# Side-chain changes in a minibinder against a MalT-like TPR protein

The starting design is a helical, 63-residue minibinder, modelled with its third and fourth helices against a MalT-like TPR region domain-containing protein from the Terrabacteria group.

Target sequence: MIHFDELWDYNQPEQTEQKFIGIAEQVKDNGNLGYIAELWTQIARAQGLQGRFETANASLDRVLSLLKEKELPRAHIRYLLERGRVFNSSGHPAQAVPLFEEAWLLARFHAEPDYAVDAAHMLGIAEADAAARMAWNLRALDYAEKHPEAERWLGSLYNNIGWAQVEAGQLEQAYAMFGRALAFREQQGNEELINIAKWCRAKVLRLMGRVAEALEIQISLYHDAMQHKGPSGYNCEEIAECLLAAGRRDESREYFRKAYELLSQDVWLAGHEAERLARIGELAQ

Starting design: MIKEILKRFGYKNPEEFLNVLPSYGKTAFKALLEKGDEEKIIEFLKLFQEDRKFKVKEFLENN

Co-folded model of the target and the binder:
């Protein structure tokens, strides 16, 4: 039996949808309702990633019909998750919240820890109140730390909590959280993710006023990147900000220039953070 | 014995508990009632109680 989840390409949701529909046609009469129901939840997810929310809801209505015919616990959990995601992505997070809350309950009850953390993590996004979002993120982290089947979530949870703590002015907590993220990424051995965690910690050090320590880390990342694909614009920006904060304005110009060149190529950032880019360009002079 | 289990968690009977569950949770709990699986009924009630306590705590701390 094909494990269709292995065919996911989140960067190509239209192609993924077509693959899943093809499988659905091949198995439509095989009597494995759980497999069929779960497959249609993922067809709906692919449709939602394309912004086709009406189509995604129709696919989920098909899943709901199957759930009324037979007890299908895992398909039920995935249905709740995907219907919740459609509500959240289509601008209706308040309607998504109760679906994710139920997915959290049922996933834990049915021993599906990965889906349980998925639900709790989505509550950390969909809840209207910032304190409620943090409480859910911390609850998700606590659960994931206790359940190895959900271990893949730990890095993202550490990262998301850390930035929320920065936004709340809780810089010492953010520094500690990104330290836990770094430790997790070091255990996985993915050098790119390790370097991202190091960058996050160094940025928090700068925000805390520990500029010399932050600069040392960012310079180390810069030189390491020069041995590979070159530094990111984000790395250059942080070096420049550290130098500026340290009163080393002349030195900072080169790094603001590099940051501006690299970051202005990012269409999303140019469209959404034009003032940030303008400041970087001004300081590059 | 199921009724007594529900009373231990503060519910008069299974119908009272079903009325506080969202429609999707009703399906799962009804299946447990049909099987008579008392250990799983207790487990379900403990998870629901834990979630309710979490939600009440969040409300009180943010209001």
């Amino acid at each position: 039996m094909i494990h269709f989840d292995e065919l996911w390409d989140y960067n190509q949701p239209e192609q993924t949808e077509q693959k899943f529909i093809g499988i659905a046609e091949q198995v439509k009469d095989n009597g494995n309702l759980g497999y069929i129901a779960e497959l249609w939840t993922q067809i709906a997810r692919a449709q939602g990633l394309q912004g086709r929310f009406e189509t995604a809801n129709a696919s989920l209505d098909r899943v709901l019909s199957l759930l009324k015919e037979k007890e299908l616990p895992r398909a039920h959990i995935r249905y709740l998750l995907e219907r919740g995601r459609v509500f959240n992505s289509s601008g209706h997070p308040a309607q998504a919240v109760p679906l994710f809350e139920e997915a959290w309950l049922l996933a834990r009850f049915h021993a599906e820890p990965d889906y349980a953390v998925d639900a709790a993590h989505m509550l950390g996004i969909a809840e209207a109140d910032a304190a409620a979002r943090m409480a859910w993120n911390l609850r998700a982290l606590d659960y994931a730390e206790k359940h190895p089947e959900a271990e893949r979530w730990l890095g993202s949870l550490y990262n998301n909590i850390g930035w929320a703590q920065v936004e709340a002015g809780q810089l010492e907590q953010a520094y500690a959280m990104f330290g836990r993220a770094l430790a997790f990424r070091e255990q996985q051995g993915n050098e790119e993710l390790i370097n991202i965690a190091k960058w996050c910690r160094a940025k928090v050090l700068r925000l805390m006023g520990r500029v010399a320590e932050a600069l040392e880390i960012q310079i180390s990342l810069y030189h390491d990147a020069m041995q590979h694909k070159g530094p990111s614009g984000y790395n250059c920006e942080e070096i420049a900000e550290c130098l500026l904060a340290a009163g080393r304005r002349d030195e900072s110009r080169e790094y603001f220039r590099k940051a501006y060149e690299l970051l202005s190529q990012d269409v999303w950032l140019a469209g959404h953070e034009a003032e940030r880019l303008a400041r970087i360009g001004e300081l590059a002079q | 014995m199921i009724k007594e289990i529900l009373k231990r968690f503060g519910y008069k009977n299974p119908e009272e508990f079903l009325n506080v569950l969202p429609s999707y949770g009703k399906t799962a709990f009804k299946a447990l009632l049909e099987k008579g699986d008392e250990e799983k009924i207790i487990e379900f009630l403990k998870l629901f109680q834990e979630d309710r306590k979490f939600k009440v705590k969040e409300f009180l701390e943010n209001n």

Binder Tyr24 lies among target His76, Tyr79, Leu80, Leu99 and Glu102. Binder Phe44 and Leu47 help cover the target's Leu105–Phe109 patch, while binder Asp51 pairs with target Arg108 and Arg139. All structures here are predicted, and every outcome is computed from them rather than measured. Each candidate changes binder residues in the template, the best design so far, and is compared with it.

## Tyrosine 24 to glutamate, leucine 47 to valine

This pair is predicted to be strongly deleterious. In the template, Tyr24 on helix 3 hydrogen-bonds to target Tyr79, and Leu47 on helix 4 rests against target Arg108 and Phe109. The candidate cannot be placed reliably, perhaps because both changes remove nonpolar surface.

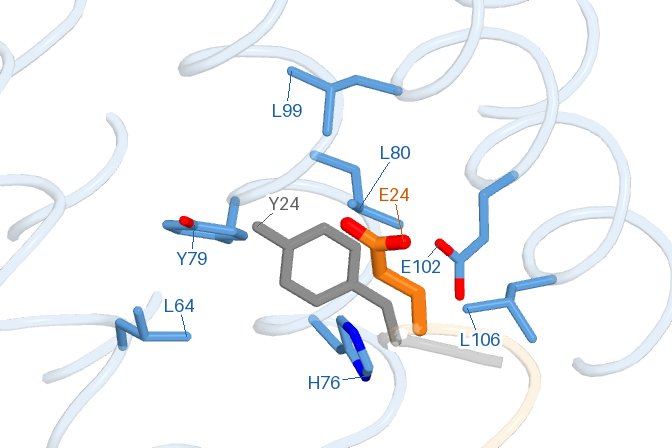
Tyrosine 24 (gray) to glutamate (orange), overlaid on the template's pose, with target residues including His76, Tyr79 and Glu102 in blue. Throughout, dashed lines are the polar contacts of just the one model drawn; the text goes by what most predictions agree on, which may be fewer bonds.

## Leucine 47 to tyrosine, glutamate 58 to phenylalanine

Together these are predicted to be severely damaging. Aromatic rings replace the leucine beside target Phe109 and the helix 5 glutamate against target Ala132. No dependable pose emerges, so crowding is only a possible explanation.

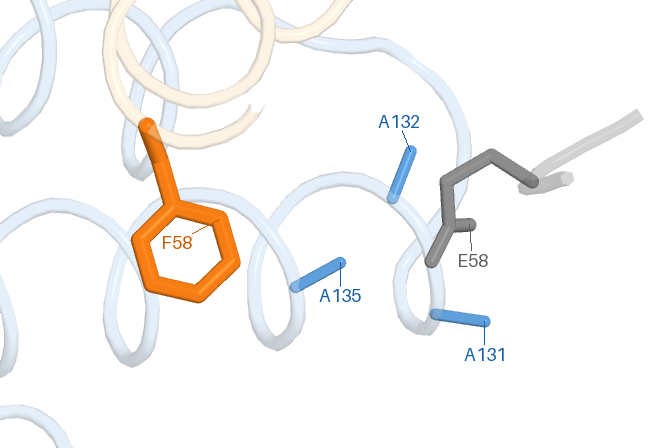
Glutamate 58 to phenylalanine, overlaid on the template's pose, with target Ala131, Ala132 and Ala135.

## Alanine 28 to methionine, alanine 31 to lysine

The combination is predicted to be beneficial and becomes the template. On helix 3, Ala28 only grazes target Leu106, whereas Met28 reaches target Phe109. Position 31 brushes target Glu71 before and after, and binder Tyr24 loses target Tyr79 and Leu80. Flexible methionine against an aromatic ring plausibly helps, although neither change is tested alone.

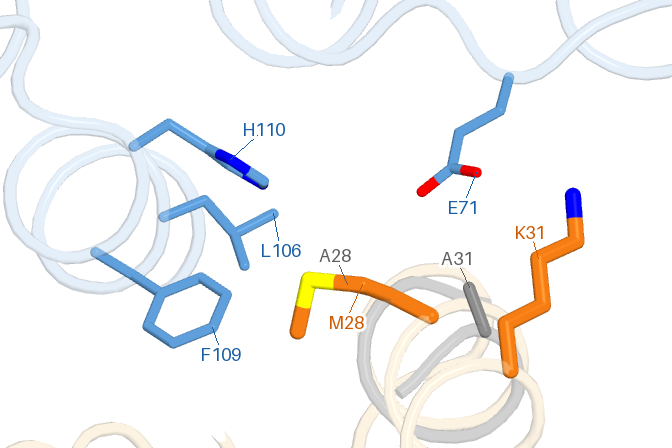
Alanine 28 to methionine and alanine 31 to lysine, with target Glu71, Leu106 and Phe109.

## Leucine 47 to phenylalanine, glutamate 58 to methionine

A strongly deleterious effect is predicted. Phe47 keeps the leucine's target partners, Arg108 and Phe109. Met58 touches target Ala132 and Ala135, removing a like charge near target Asp129 but also a hydrogen bond to the Ala132 backbone. These contacts do not readily explain so large a decline.

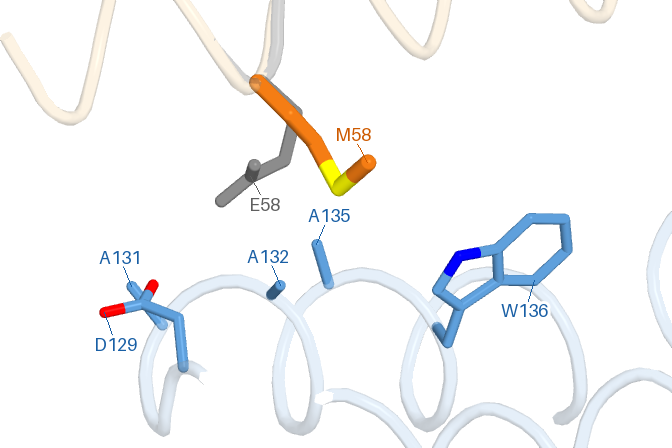
Glutamate 58 to methionine, with target Asp129, Ala132 and Ala135.

## Asparagine 19 to lysine, proline 22 to asparagine

These changes are predicted to be advantageous, and both are carried forward. Loop residue 22 now hydrogen-bonds to target Glu102 instead of leaning on it, while the backbone bond from binder Gly25 to that glutamate disappears. An amide may suit the carboxylate better than proline does. Position 19, on helix 2, makes no lasting contact in either form, but could still contribute.

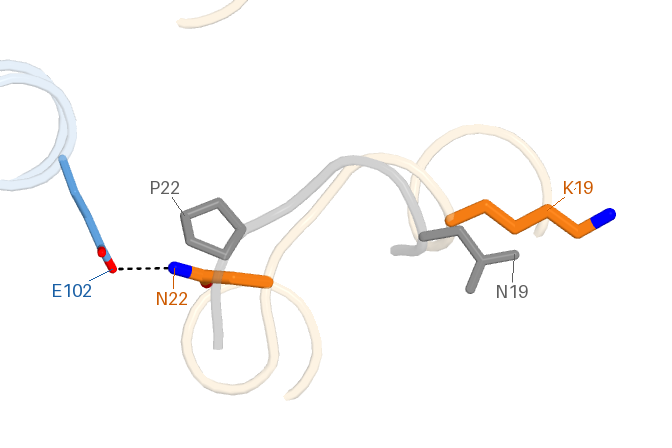
Proline 22 to asparagine and asparagine 19 to lysine, with target Glu102.

## Leucine 32 to glutamine, glutamate 50 to tyrosine

The pair is predicted to be highly damaging. In the template, Leu32 skims target Phe109 and Glu50 forms a salt bridge with target Arg108. The candidate's placement is uncertain, leaving added polarity on helix 3 and a bulky ring on helix 4 as possible causes.

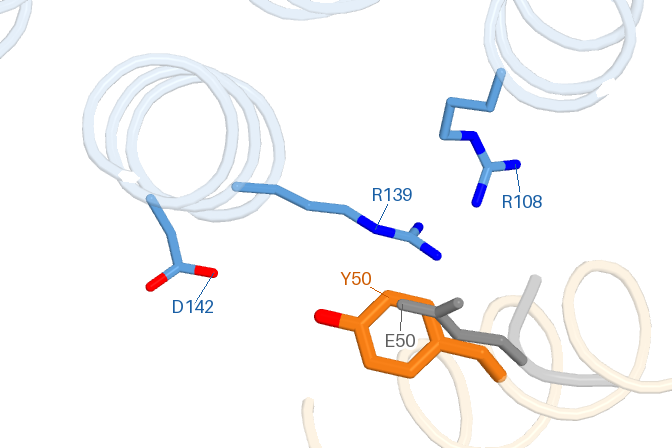
Glutamate 50 to tyrosine, with target Arg108, Arg139 and Asp142.

## Methionine 28 to tyrosine, aspartate 51 to arginine

This combination is predicted to be severely deleterious. The template's Met28 meets target Leu106 and Phe109, and its Asp51 bonds to target Trp104, Arg108 and Arg139. A positive charge facing two arginines probably repels them, but no reliable complex is obtained and the tyrosine may share responsibility.

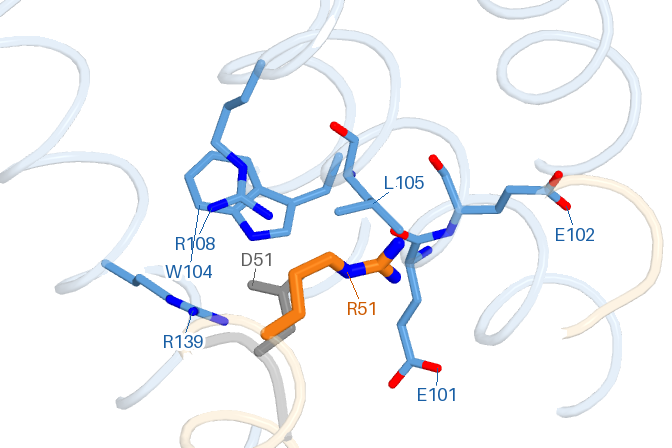
Aspartate 51 to arginine, overlaid on the template's pose, with target Trp104, Arg108 and Arg139.

## Glycine 36 to lysine, glutamate 50 to aspartate

Predicted to be beneficial, these changes enter the template. Loop position 36 has no persistent target contact before or after, and the shorter Asp50 gives up the salt bridge to target Arg108. Elsewhere, binder Val56 gains target Ala131 and Ala132, and binder Phe59 gains Ala135, while binder Met28, Phe54 and Lys55 lose contacts. Closer seating of helix 5 may be responsible; the changed residues' own contacts offer no explanation.

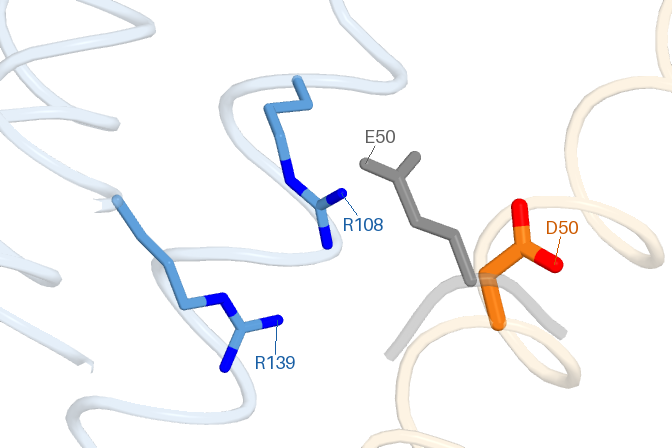
Glutamate 50 to aspartate, with target Arg108 and Arg139.

## Lysine 31 to leucine, aspartate 51 to asparagine

The predicted effect is strongly damaging. Lys31 forms a salt bridge with target Glu71 in this template, whereas leucine hardly reaches it. Asn51 touches target Leu105 and hydrogen-bonds to target Arg108 and the Glu101 backbone, but loses the arginine salt bridges. Neutral groups appear to be poor substitutes at one or both sites.

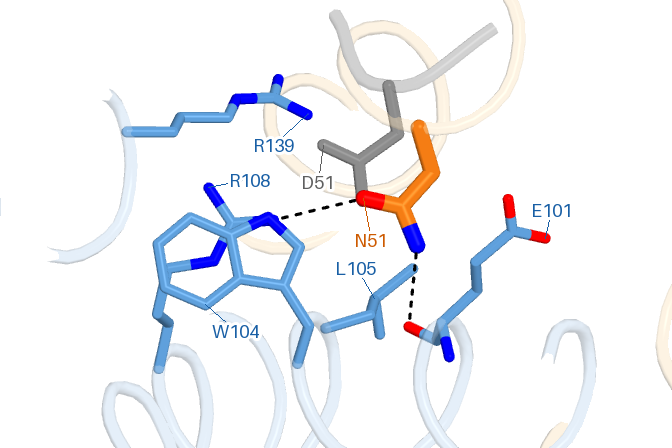
Aspartate 51 to asparagine, with target Glu101, Arg108 and Arg139.

## Tyrosine 24 to isoleucine, leucine 47 to arginine

Jointly, these are predicted to be highly deleterious. The template's Tyr24 lies against target His76 and Leu106, and its Leu47 against Arg108 and Phe109. The candidate has no trustworthy pose; isoleucine may fall short of the ring's reach, and arginine may repel target Arg108.

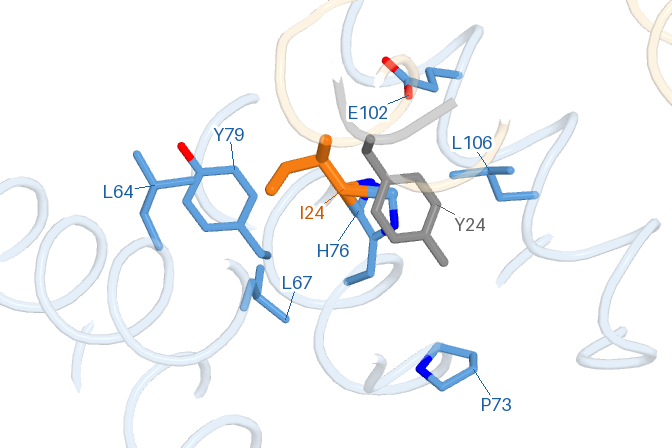
Tyrosine 24 to isoleucine, with target His76, Tyr79 and Leu106.

## Methionine 28 to phenylalanine, glutamate 43 to valine

These changes are predicted to be very damaging. Phe28 adds target Leu106 and His110 to the Phe109 contact, and position 43 on helix 4 stays against Phe109. However, the binder shifts, separating its Lys31 from target Glu71 and its Val56 from target Ala131 as other contacts form. The rigid ring may be displacing it, though the valine could also matter.

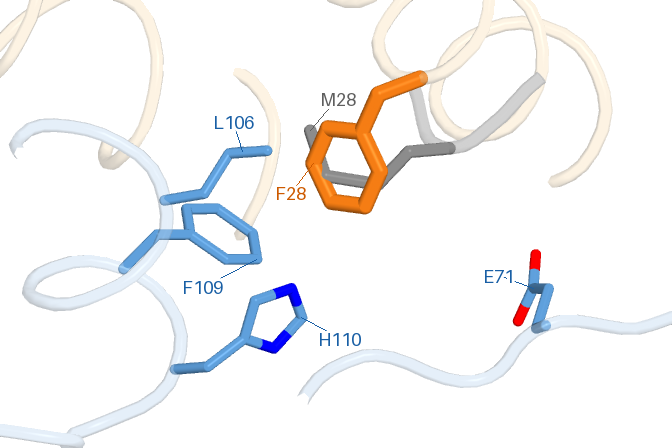
Methionine 28 to phenylalanine, with target Leu106, Phe109 and His110.

## Glutamate 43 to tryptophan, leucine 47 to glycine

A severely deleterious outcome is predicted. Both original side chains border target Phe109, and the candidate finds no well-defined position. Glycine removes packing and may weaken helix 4, while tryptophan may not fit.

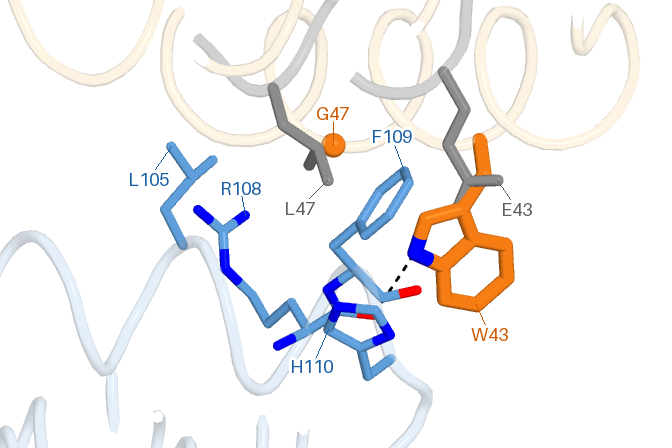
Glutamate 43 to tryptophan and leucine 47 to glycine, with target Leu105, Arg108 and Phe109.

## Phenylalanine 54 to isoleucine, phenylalanine 59 to methionine

This pairing is predicted to be strongly damaging. Loop residue 54 keeps target Arg139 but loses Ala135, and residue 59 on helix 5 leaves target Ala135, Leu138 and Arg139. Binder Val56 also disengages, and binder Glu58 replaces Asp51 in pairing with Arg139. One or both rings seem to hold this region down.

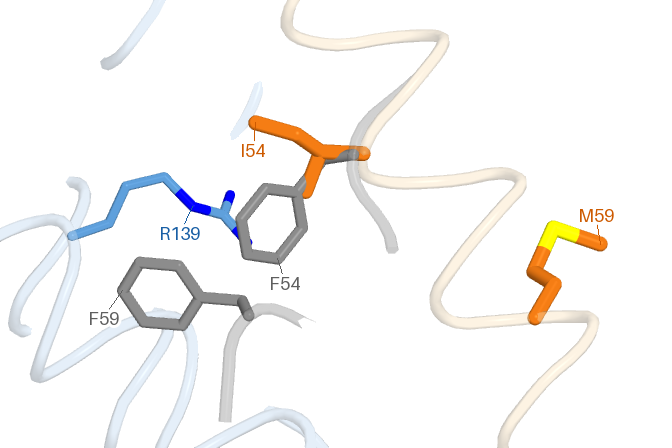
Phenylalanine 59 to methionine and phenylalanine 54 to isoleucine, with target Arg139 and the template overlaid on the new pose.

## Aspartate 51 to glutamate, phenylalanine 54 to tyrosine

Although conservative, the changes are predicted to be highly deleterious. Glu51 retains the arginine salt bridges and engages target Trp104, but Tyr54 loses target Ala135, as does binder Phe59. Binder Val56 leaves target Ala131 and Ala132. The longer acid or added hydroxyl may push helix 5 away.

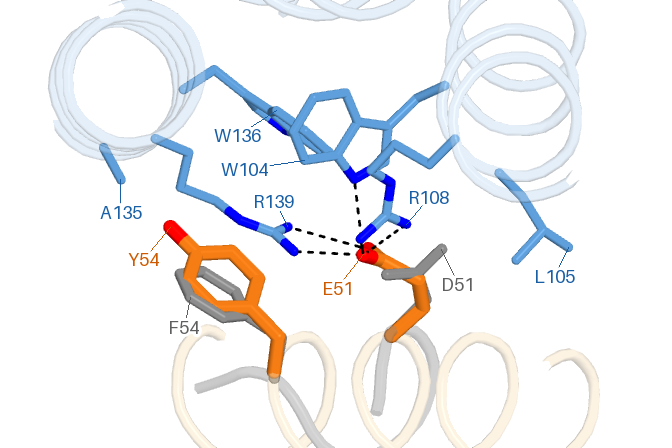
Aspartate 51 to glutamate and phenylalanine 54 to tyrosine, with target Trp104, Arg108, Ala135 and Arg139.

## Leucine 47 to tyrosine, phenylalanine 59 to aspartate

The combination is predicted to be severely damaging. Tyrosine adds bulk where Leu47 meets target Arg108 and Phe109, and aspartate puts charge where Phe59 covers target Ala135 and Leu138. Either could explain why the candidate cannot be positioned with confidence.

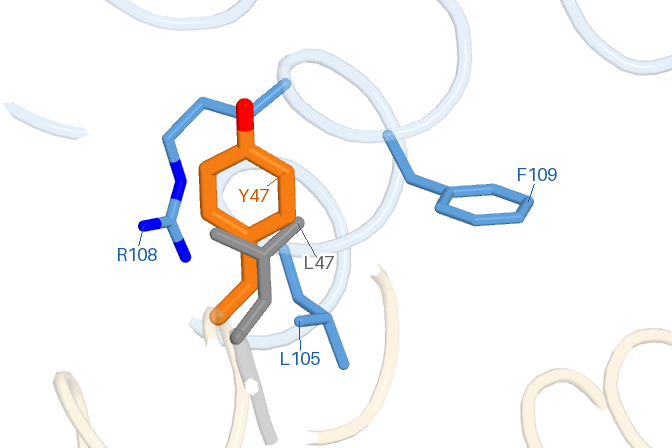
Leucine 47 to tyrosine, with target Leu105, Arg108 and Phe109.

## The resulting design

The best design carries Lys19, Asn22, Met28, Lys31, Lys36 and Asp50. Together these changes are predicted to be highly advantageous over the start, and the interface is modelled with confidence.

Final design: MIKEILKRFGYKNPEEFLKVLNSYGKTMFKKLLEKKDEEKIIEFLKLFQDDRKFKVKEFLENN

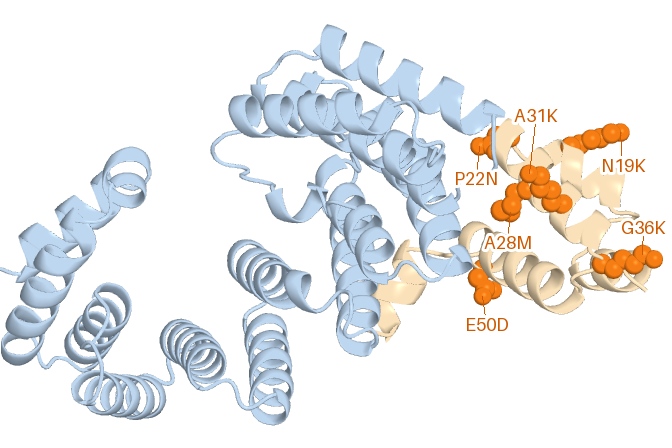
The final complex, with the target pale blue, the binder pale orange and side chains differing from the start as orange spheres.

The predictions favor surrounding target Phe109 with binder Met28, Leu32, Lys40, Glu43, Phe44 and Leu47. On one flank they favor aromatic Tyr24 against target His76 and Leu106, a hydrogen-bonding Asn22 at target Glu102, and a positive Lys31 at target Glu71. On the other, they favor a short acid, Asp51, between target Arg108 and Arg139, with nonpolar Phe54, Val56, Phe59 and Leu60 along the target's Ala131–Arg139 stretch.

They disfavor replacing binder Leu47 or the rings at 24, 54 and 59, placing an aromatic at 28, and neutralizing, reversing or lengthening the acid at 51. Because the changes come in pairs, each single-position preference remains an inference.